The starting design was a 94-residue minibinder whose three helices and short strand lay against coenzyme PQQ synthesis protein D (PqqD) from Clostridia. All structures here were modeled, and every effect on binding is a prediction rather than a measurement.

Target sequence: MIKREGRVKIKNMPNVTELAGEKVMVDFTHGKYFMLKGVGNDIWEMLEDEIEVDSIIERLLQEYEVEEEQCVGSTIKFLEQLEELEFIEGIV

Starting binder sequence: NKSKEELKKRKKEIEERWEPAAKIIALFMSLVSSDDEGYPLPTFDNPEEMKEYLKEQMKKKGVSNDSDYYILDKIAAEMDELIEEYRKVEDKLN

This is the structural model for those sequences.
């Protein structure tokens, strides 16, 4: 479970295909895939190093005109999807 | 021996076929992504869900057409087949 007060890091690197700043990502081992556009792409690029979830949210609030509550909810939901796919893991 | 080497080669062939299909998907994403919305964050568990999302976005932007929908249908089906075959090859290697 991903919490705002926690940290995240990459666990398993998926196969990534990029064109024009968009990414299509696949985990061939588990037969799962997803695409990244816009904000999801930005978040993925922040995960190069272990990072606090609050730091991700702060950067997104600086970059996008979005209400904080929406940003927090959508970001945590996105990170939880990546965790379910085992691309990342949460650290307390 | 012969079986393991052939299976490893097949995995590489699948990855090579995946790349062009994924680039076509990324192209469709770029056609719909330059608009206004980085939120909510879209994610998908399979090519079918991704295909339906792209069709919906193209319709919303008024750029939908039958030729692009046909291409998306074909690409999503191919990606599903490649993922399924890859998993079967992995199972045989393990």
């Amino acid at each position: 479970m991903i919490k705002r007060e926690g940290r995240v890091k990459i666990k398993n690197m998926p196969n990534v295909t990029e064109l024009a700043g968009e990414k299509v990502m696949v985990d061939f081992t588990h037969g799962k895939y997803f695409m990244l556009k816009g904000v999801g792409n930005d978040i993925w690029e922040m995960l190069e190093d272990e990072i606090e979830v609050d730091s991700i949210i702060e950067r997104l609030l600086q970059e996008y005109e979005v209400e904080e509550e929406q940003c927090v909810g959508s970001t945590i939901k996105f990170l939880e999807q990546l965790e379910e796919l085992e691309f990342i893991e949460g650290i307390v | 021996n012969k079986s393991k080497e052939e299976l490893k080669k097949r995995k590489k062939e699948i990855e090579e076929r995946w790349e062009p299909a994924a680039k076509i998907i990324a192209l469709f994403m770029s056609l719909v992504s330059s608009d206004d919305e980085g939120y909510p964050l879209p994610t998908f568990d399979n090519p079918e869900e991704m295909k339906e999302y792209l069709k919906e976005q193209m319709k919303k932007k008024g750029v939908s057409n039958d030729s692009d929908y046909y291409i998306l249908d074909k690409i999503a089906a191919e990606m599903d087949e490649l993922i399924e075959e890859y998993r079967k090859v992995e199972d045989k290697l393990n």

Binder helix 1 crossed the target's sheet, placing W18 against target V26, F28 and Y33. Helix 2 covered target Y33 and M35, and helix 3 met the turn around target F28. Binder Y39 and the following strand reached toward a helical surface containing target V39, S74 and F78. This design was the first running best, and each mutant was built on the running best and compared with it.

D45N left predicted affinity about the same and was not kept. The aspartate had only grazed target K32, whereas the asparagine hydrogen-bonded to it, without evident benefit.

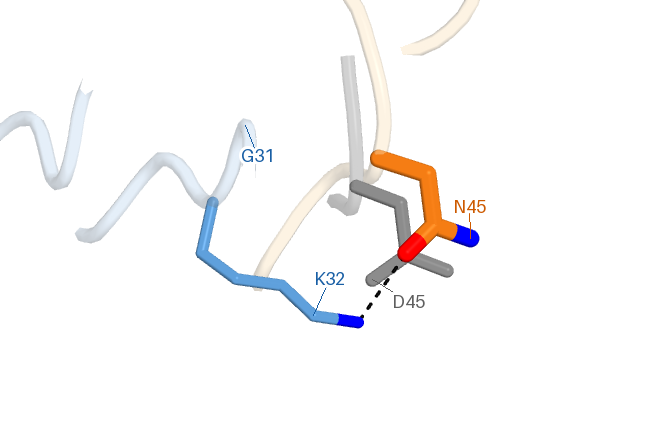
D45N near target G31 and K32, with the old side chain gray, the new one orange and target residues blue. In every panel, a dashed line is a polar contact in that particular model; some don't hold up in repeat predictions, and the text doesn't count them.

M29L also made little difference to predicted binding and was set aside. The shorter leucine in helix 1 still touched target E22 and M35 but no longer L36 or K37, suggesting that methionine's reach was dispensable.

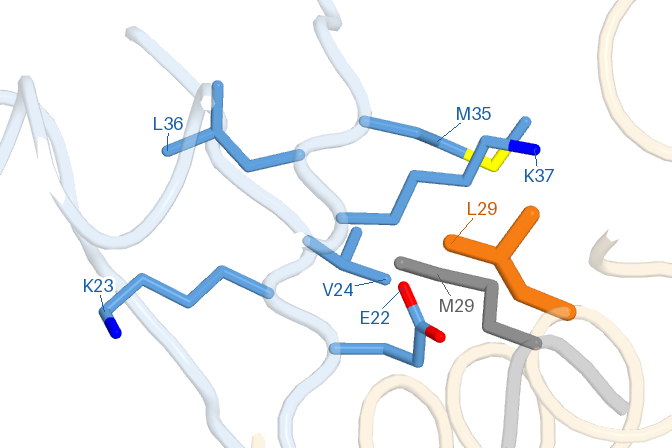
M29L beside target E22, M35, L36 and K37.

Y39P+P40E greatly increased predicted affinity and became the running best. In the binder loop, proline exchanged tyrosine's contacts with target Y64, V66 and C71 for I43 and F78, retaining V39 and S74. Position 40, previously almost out of contact, gained a salt bridge and a backbone hydrogen bond with target K37. Glutamate offers both a negative charge and the backbone NH that proline lacks, so better strand pairing is a plausible cause, although neither mutation was tested alone.

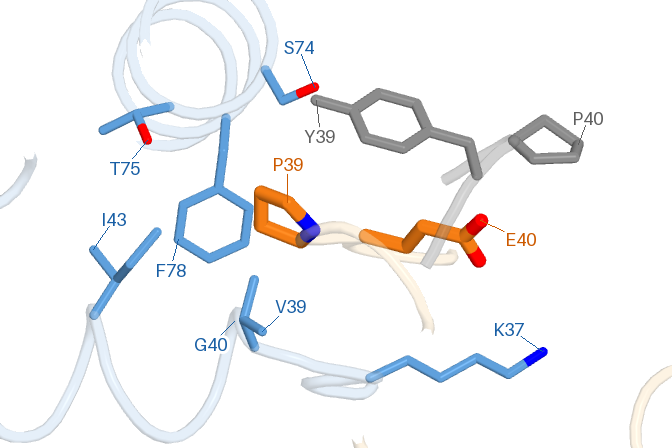
Y39P+P40E with target K37, V39, I43, S74 and F78.

With W18V+L41M+M50L, predicted affinity held steady, and the running best stood. Valine lost target V26 and Y33, while methionine at 41 reached further into a hydrophobic patch, adding target residues such as M25, L85 and F87. Position 50 kept its partners. A loss at one site may have offset a gain at the other.

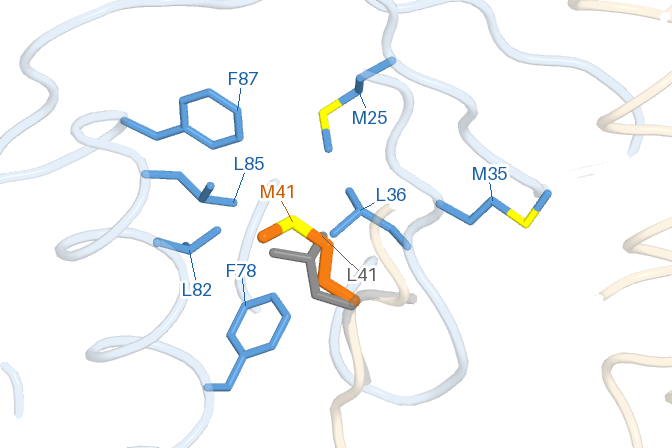
L41M among target M25, L36, F78, L82, L85 and F87.

E19P+F44Y was predicted to impair binding and was dropped. Proline removed a hydrogen bond to target T17 and may have strained helix 1. Tyrosine preserved the strand's contacts with target Y33 and M35, but nearby binder L41 lost target Q81 and L82.

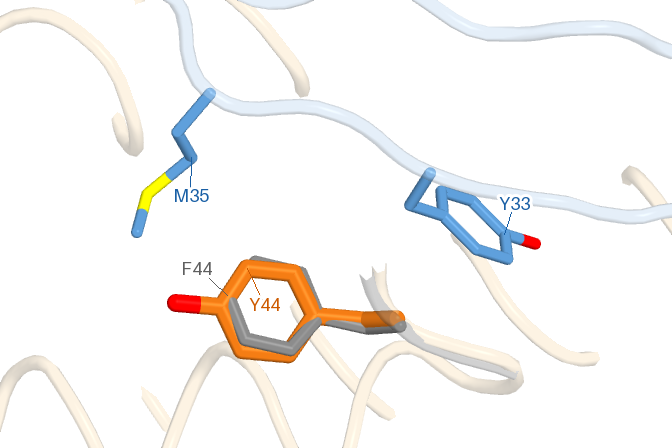
F44Y, from the double mutant, beside target Y33 and M35.

A22E+A26G sharply decreased predicted affinity and was discarded. The two helix 1 alanines had rested against target T17, L19 and E22. The mutant could not be placed reliably, so any explanation is tentative: glutamate may have crowded a close interface, and glycine may have loosened the helix.

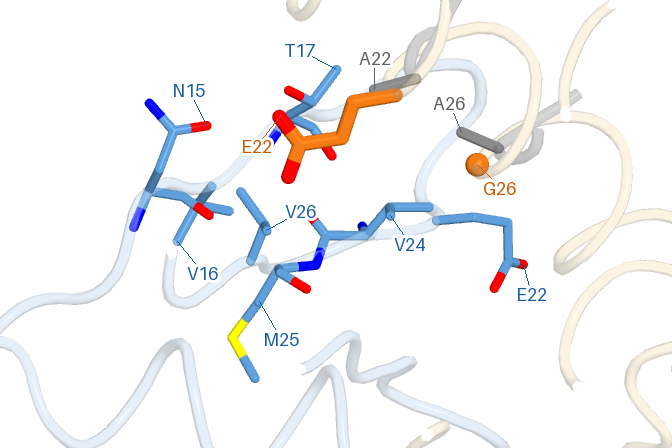
A22E+A26G laid onto the earlier pose, near target T17, E22 and V24.

F44Y alone decreased predicted affinity and was not retained. Either ring touched target Y33 and M35, and the backbone bond to Y33 survived, so the local contacts did not explain the result. Binder L41 again lost target Q81 and L82, hinting that the added hydroxyl shifted the strand in this setting.

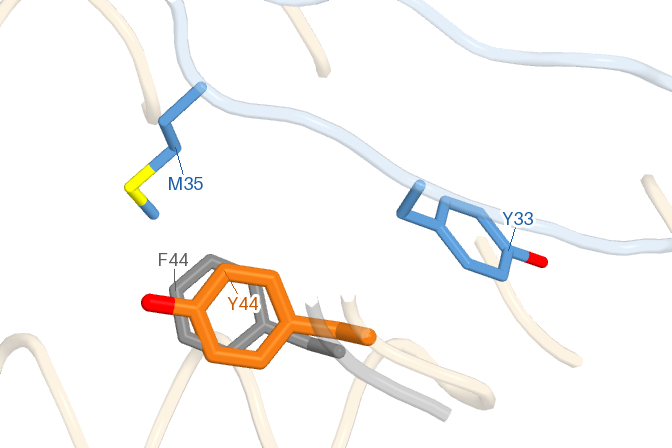
F44Y as a single mutation beside target Y33 and M35.

P39H+P47I+Y53E+M79V was predicted to impair binding severely and was rejected. Before mutation, binder P39 had sat against target I43 and F78, P47 against target Y33, and Y53 against target M35 and K37, while M79 made little contact. No trustworthy arrangement emerged for the mutant, leaving the damage unassigned among its mutations.

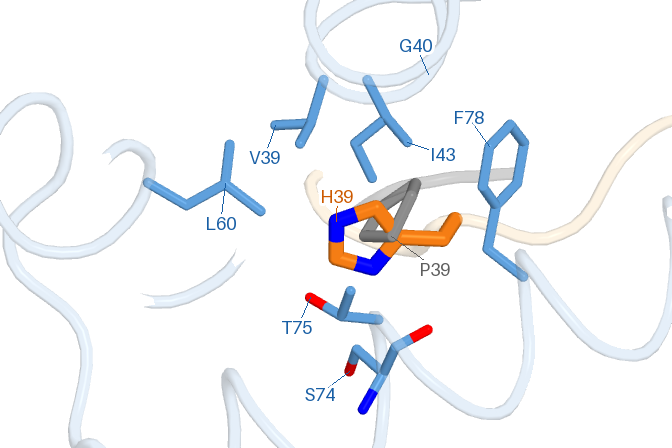
P39H with target V39, I43, S74 and F78.

S34N had no appreciable effect on predicted affinity and was left out. Both small polar residues merely brushed target G38, as might be expected of a peripheral loop position.

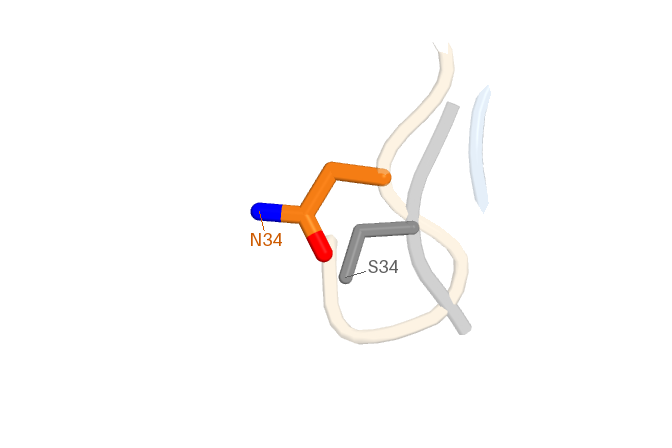
S34N, with no target residue close enough to be drawn.

For P39Y+P42L, predicted affinity was essentially unchanged, as was the running best. Tyrosine retained proline's partners and added target L60 and T75, while leucine maintained the backbone bond to target M35. Proline at 39 thus appeared replaceable, which pointed toward binder E40 in the earlier gain, although P42L could have masked a cost.

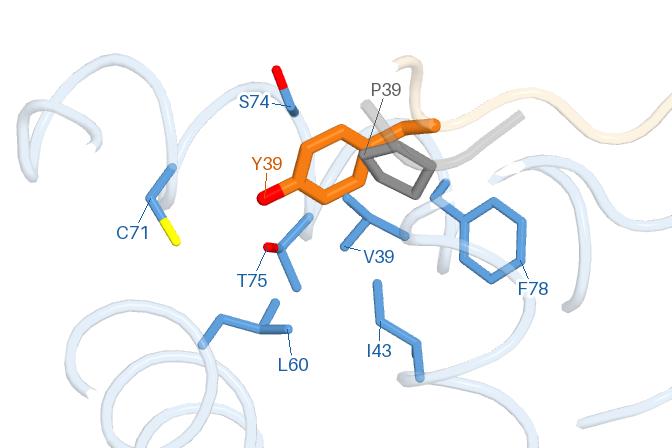
P39Y among target V39, I43, L60, S74, T75 and F78.

W18F increased predicted affinity and was carried forward. Phenylalanine contacted the same target V26, F28 and Y33 as tryptophan, and the gain came despite binder E19 losing its hold on target T17. The smaller, wholly nonpolar ring probably fitted this patch more comfortably while still spanning it, as valine had not.

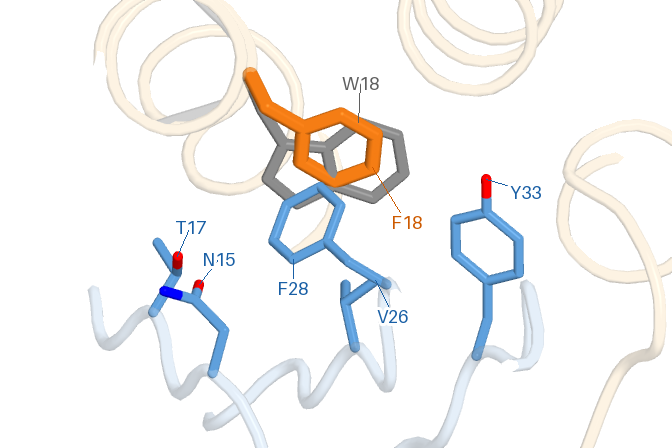
W18F against target V26, F28 and Y33.

K11M+M29L+S33N+G38N was predicted to improve binding and became the running best. Binder N33 kept serine's hydrogen bond to target E22 and added one to the backbone of target L36. Binder N38 bonded to target Q70, where glycine had made only glancing contacts nearby. Position 11 had no consistent partner, and M29L, which gave up target K23, had been neutral earlier. The loop amides were therefore plausible, though unisolated, contributors.

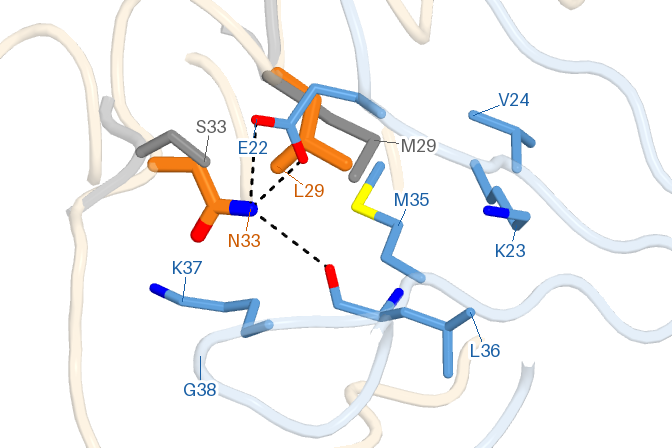
M29L and S33N near target E22, M35, L36 and K37.

P42L+I83V increased predicted affinity further, and both mutations were kept. Leucine retained the backbone bond to target M35 and contact with K37, while valine in helix 3 stayed on target F28 but left G31. Neither gained a partner. New hydrogen bonds from binder L41 to target Q81 and from binder M79 to target Y33 suggested instead a small resettling of the interface.

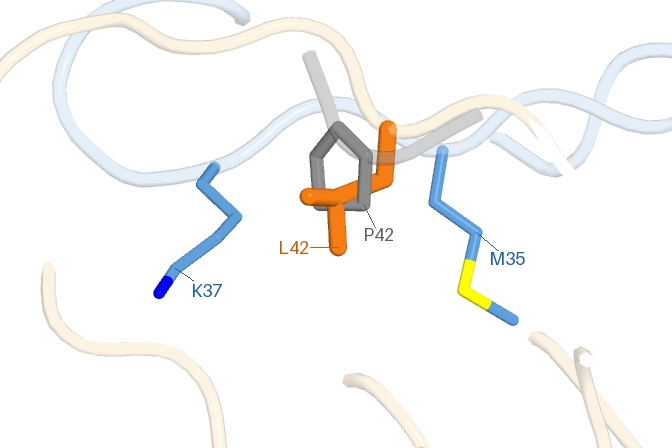
P42L beside target M35 and K37.

L41V+F44Y+P47A was predicted to improve binding and took over as the running best. Valine, whose branched side chain favors strands, retained leucine's partners and added target L36 and L85. Binder A47 still touched target Y33, while Y44 kept its backbone bond to that residue but packed only against target M35. Because F44Y alone had been unfavorable, the accompanying or intervening mutations presumably accommodated or outweighed it.

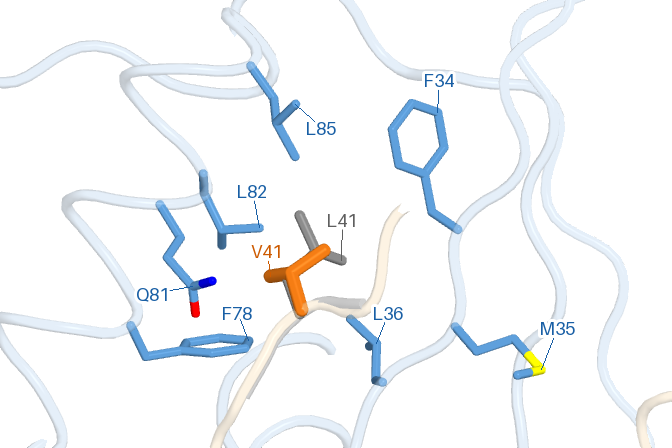
L41V among target F34, L36, F78, Q81, L82 and L85.

I25V+Y44M+Y53D+L54Y decreased predicted affinity and was abandoned. Valine still met target V24, methionine added packing with target Y33 and F34, and aspartate formed a salt bridge with target K37. However, position 54 lost target M35, and the binder loop lost hydrogen bonds to target L36 and V39. Disturbed packing around helix 2 may have cost more than the new contacts supplied.

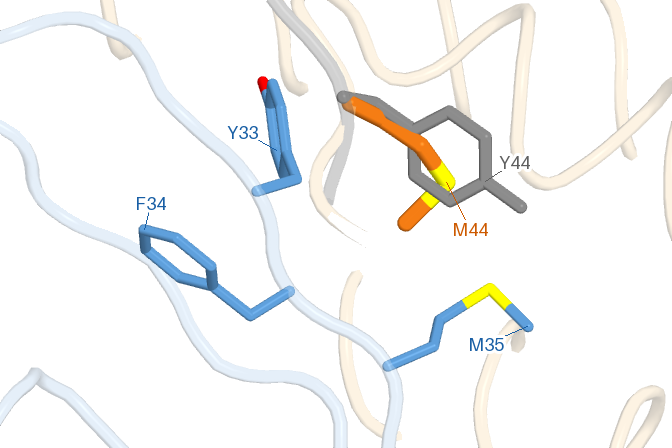
Y44M beside target Y33, F34 and M35.

L27I+D35K+Y86R+E90I produced no clear change in predicted affinity and was not adopted. Binder I27 settled against target L19, K35 removed a like-charge encounter with target E22, and R86 stayed on target F28. Meanwhile, positions 87 and 90 lost their hydrogen bonds to target T29. These effects may have been small or may have canceled.

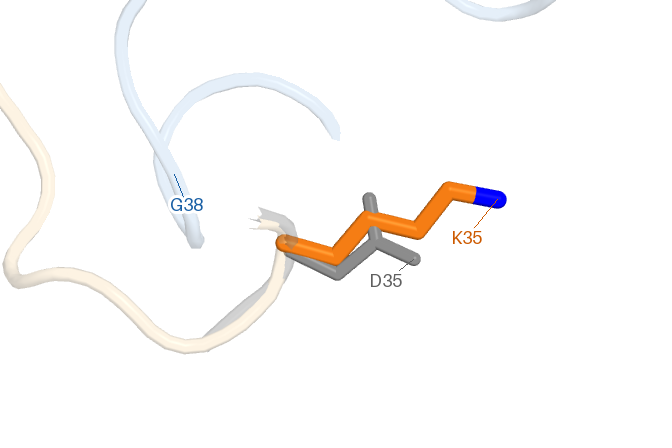
D35K near target G38.

D35E left predicted affinity where it was, so the aspartate remained. Glutamate kept the backbone bond to target V39 and avoided the close approach to target E22, suggesting that this repulsion had cost little.

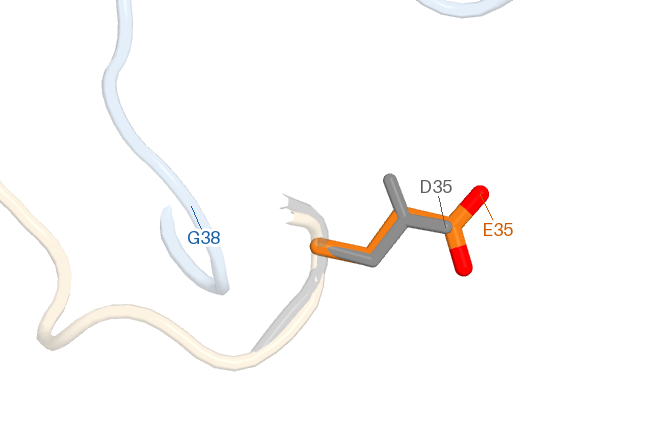
D35E near target G38.

D35F+R87T was likewise predicted to bind about as well as the running best and was not kept. Phenylalanine traded the bond to target V39 for packing and a backbone hydrogen bond with target Y64. Threonine bonded to the backbone of target F28 in place of T29. Both sites seemed able to swap partners at little cost.

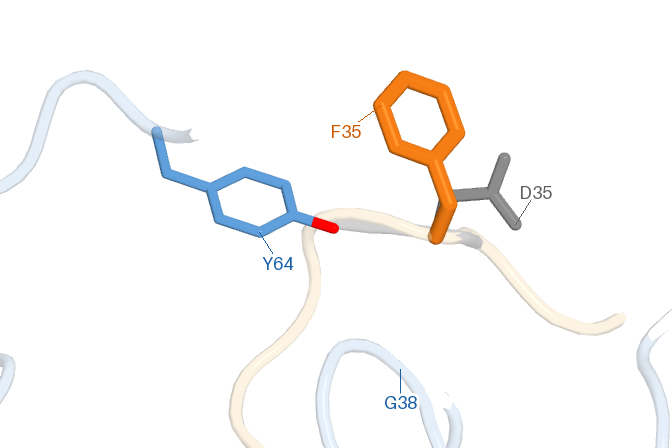
D35F near target G38 and Y64.

The best design overall carried K11M+W18F+M29L+S33N+G38N+Y39P+P40E+L41V+P42L+F44Y+P47A+I83V. Its predicted affinity was far higher than that of the starting design, and its interface was modeled with confidence.

Final binder sequence: NKSKEELKKRMKEIEERFEPAAKIIALFLSLVNSDDENPEVLTYDNAEEMKEYLKEQMKKKGVSNDSDYYILDKIAAEMDELVEEYRKVEDKLN

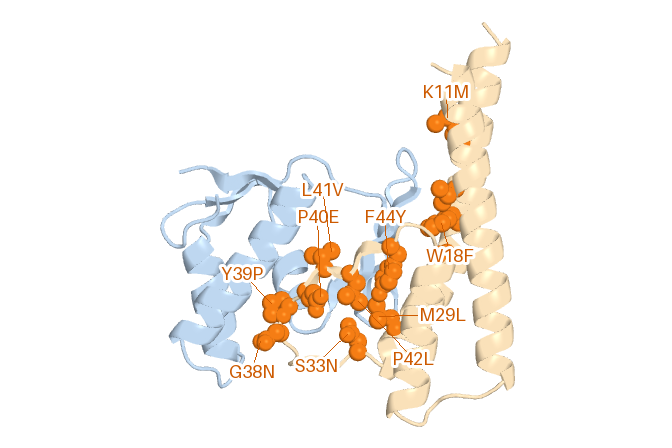
The final complex, with the target pale blue, the binder pale orange and side chains that differ from the start as orange spheres.

Against this target, the predictions favor a binder strand whose positions 40, 42 and 44 pair with the backbone of target K37, M35 and Y33. They favor glutamate at 40, facing target K37, and a hydrophobic residue such as valine at 41, facing target F34, F78 and L82. Proline or tyrosine at 39 can cover target V39 and I43, and asparagines at 33 and 38 suit the preceding loop, although most of these preferences emerged from combined mutations.

On the helices, the clearest predicted preference is phenylalanine at 18, against target V26, F28 and Y33. The favored designs also keep alanines at 22 and 26 and nonpolar or aromatic side chains at 29, 50, 53 and 54 around target M35. Binder positions 34, 35 and 45 appear tolerant. The predictions argue against glutamate and glycine together on the close face of helix 1, against tyrosine at 44 without accompanying changes, and against combinations that make Y53 acidic while enlarging a neighbor in helix 2, even when a new salt bridge results.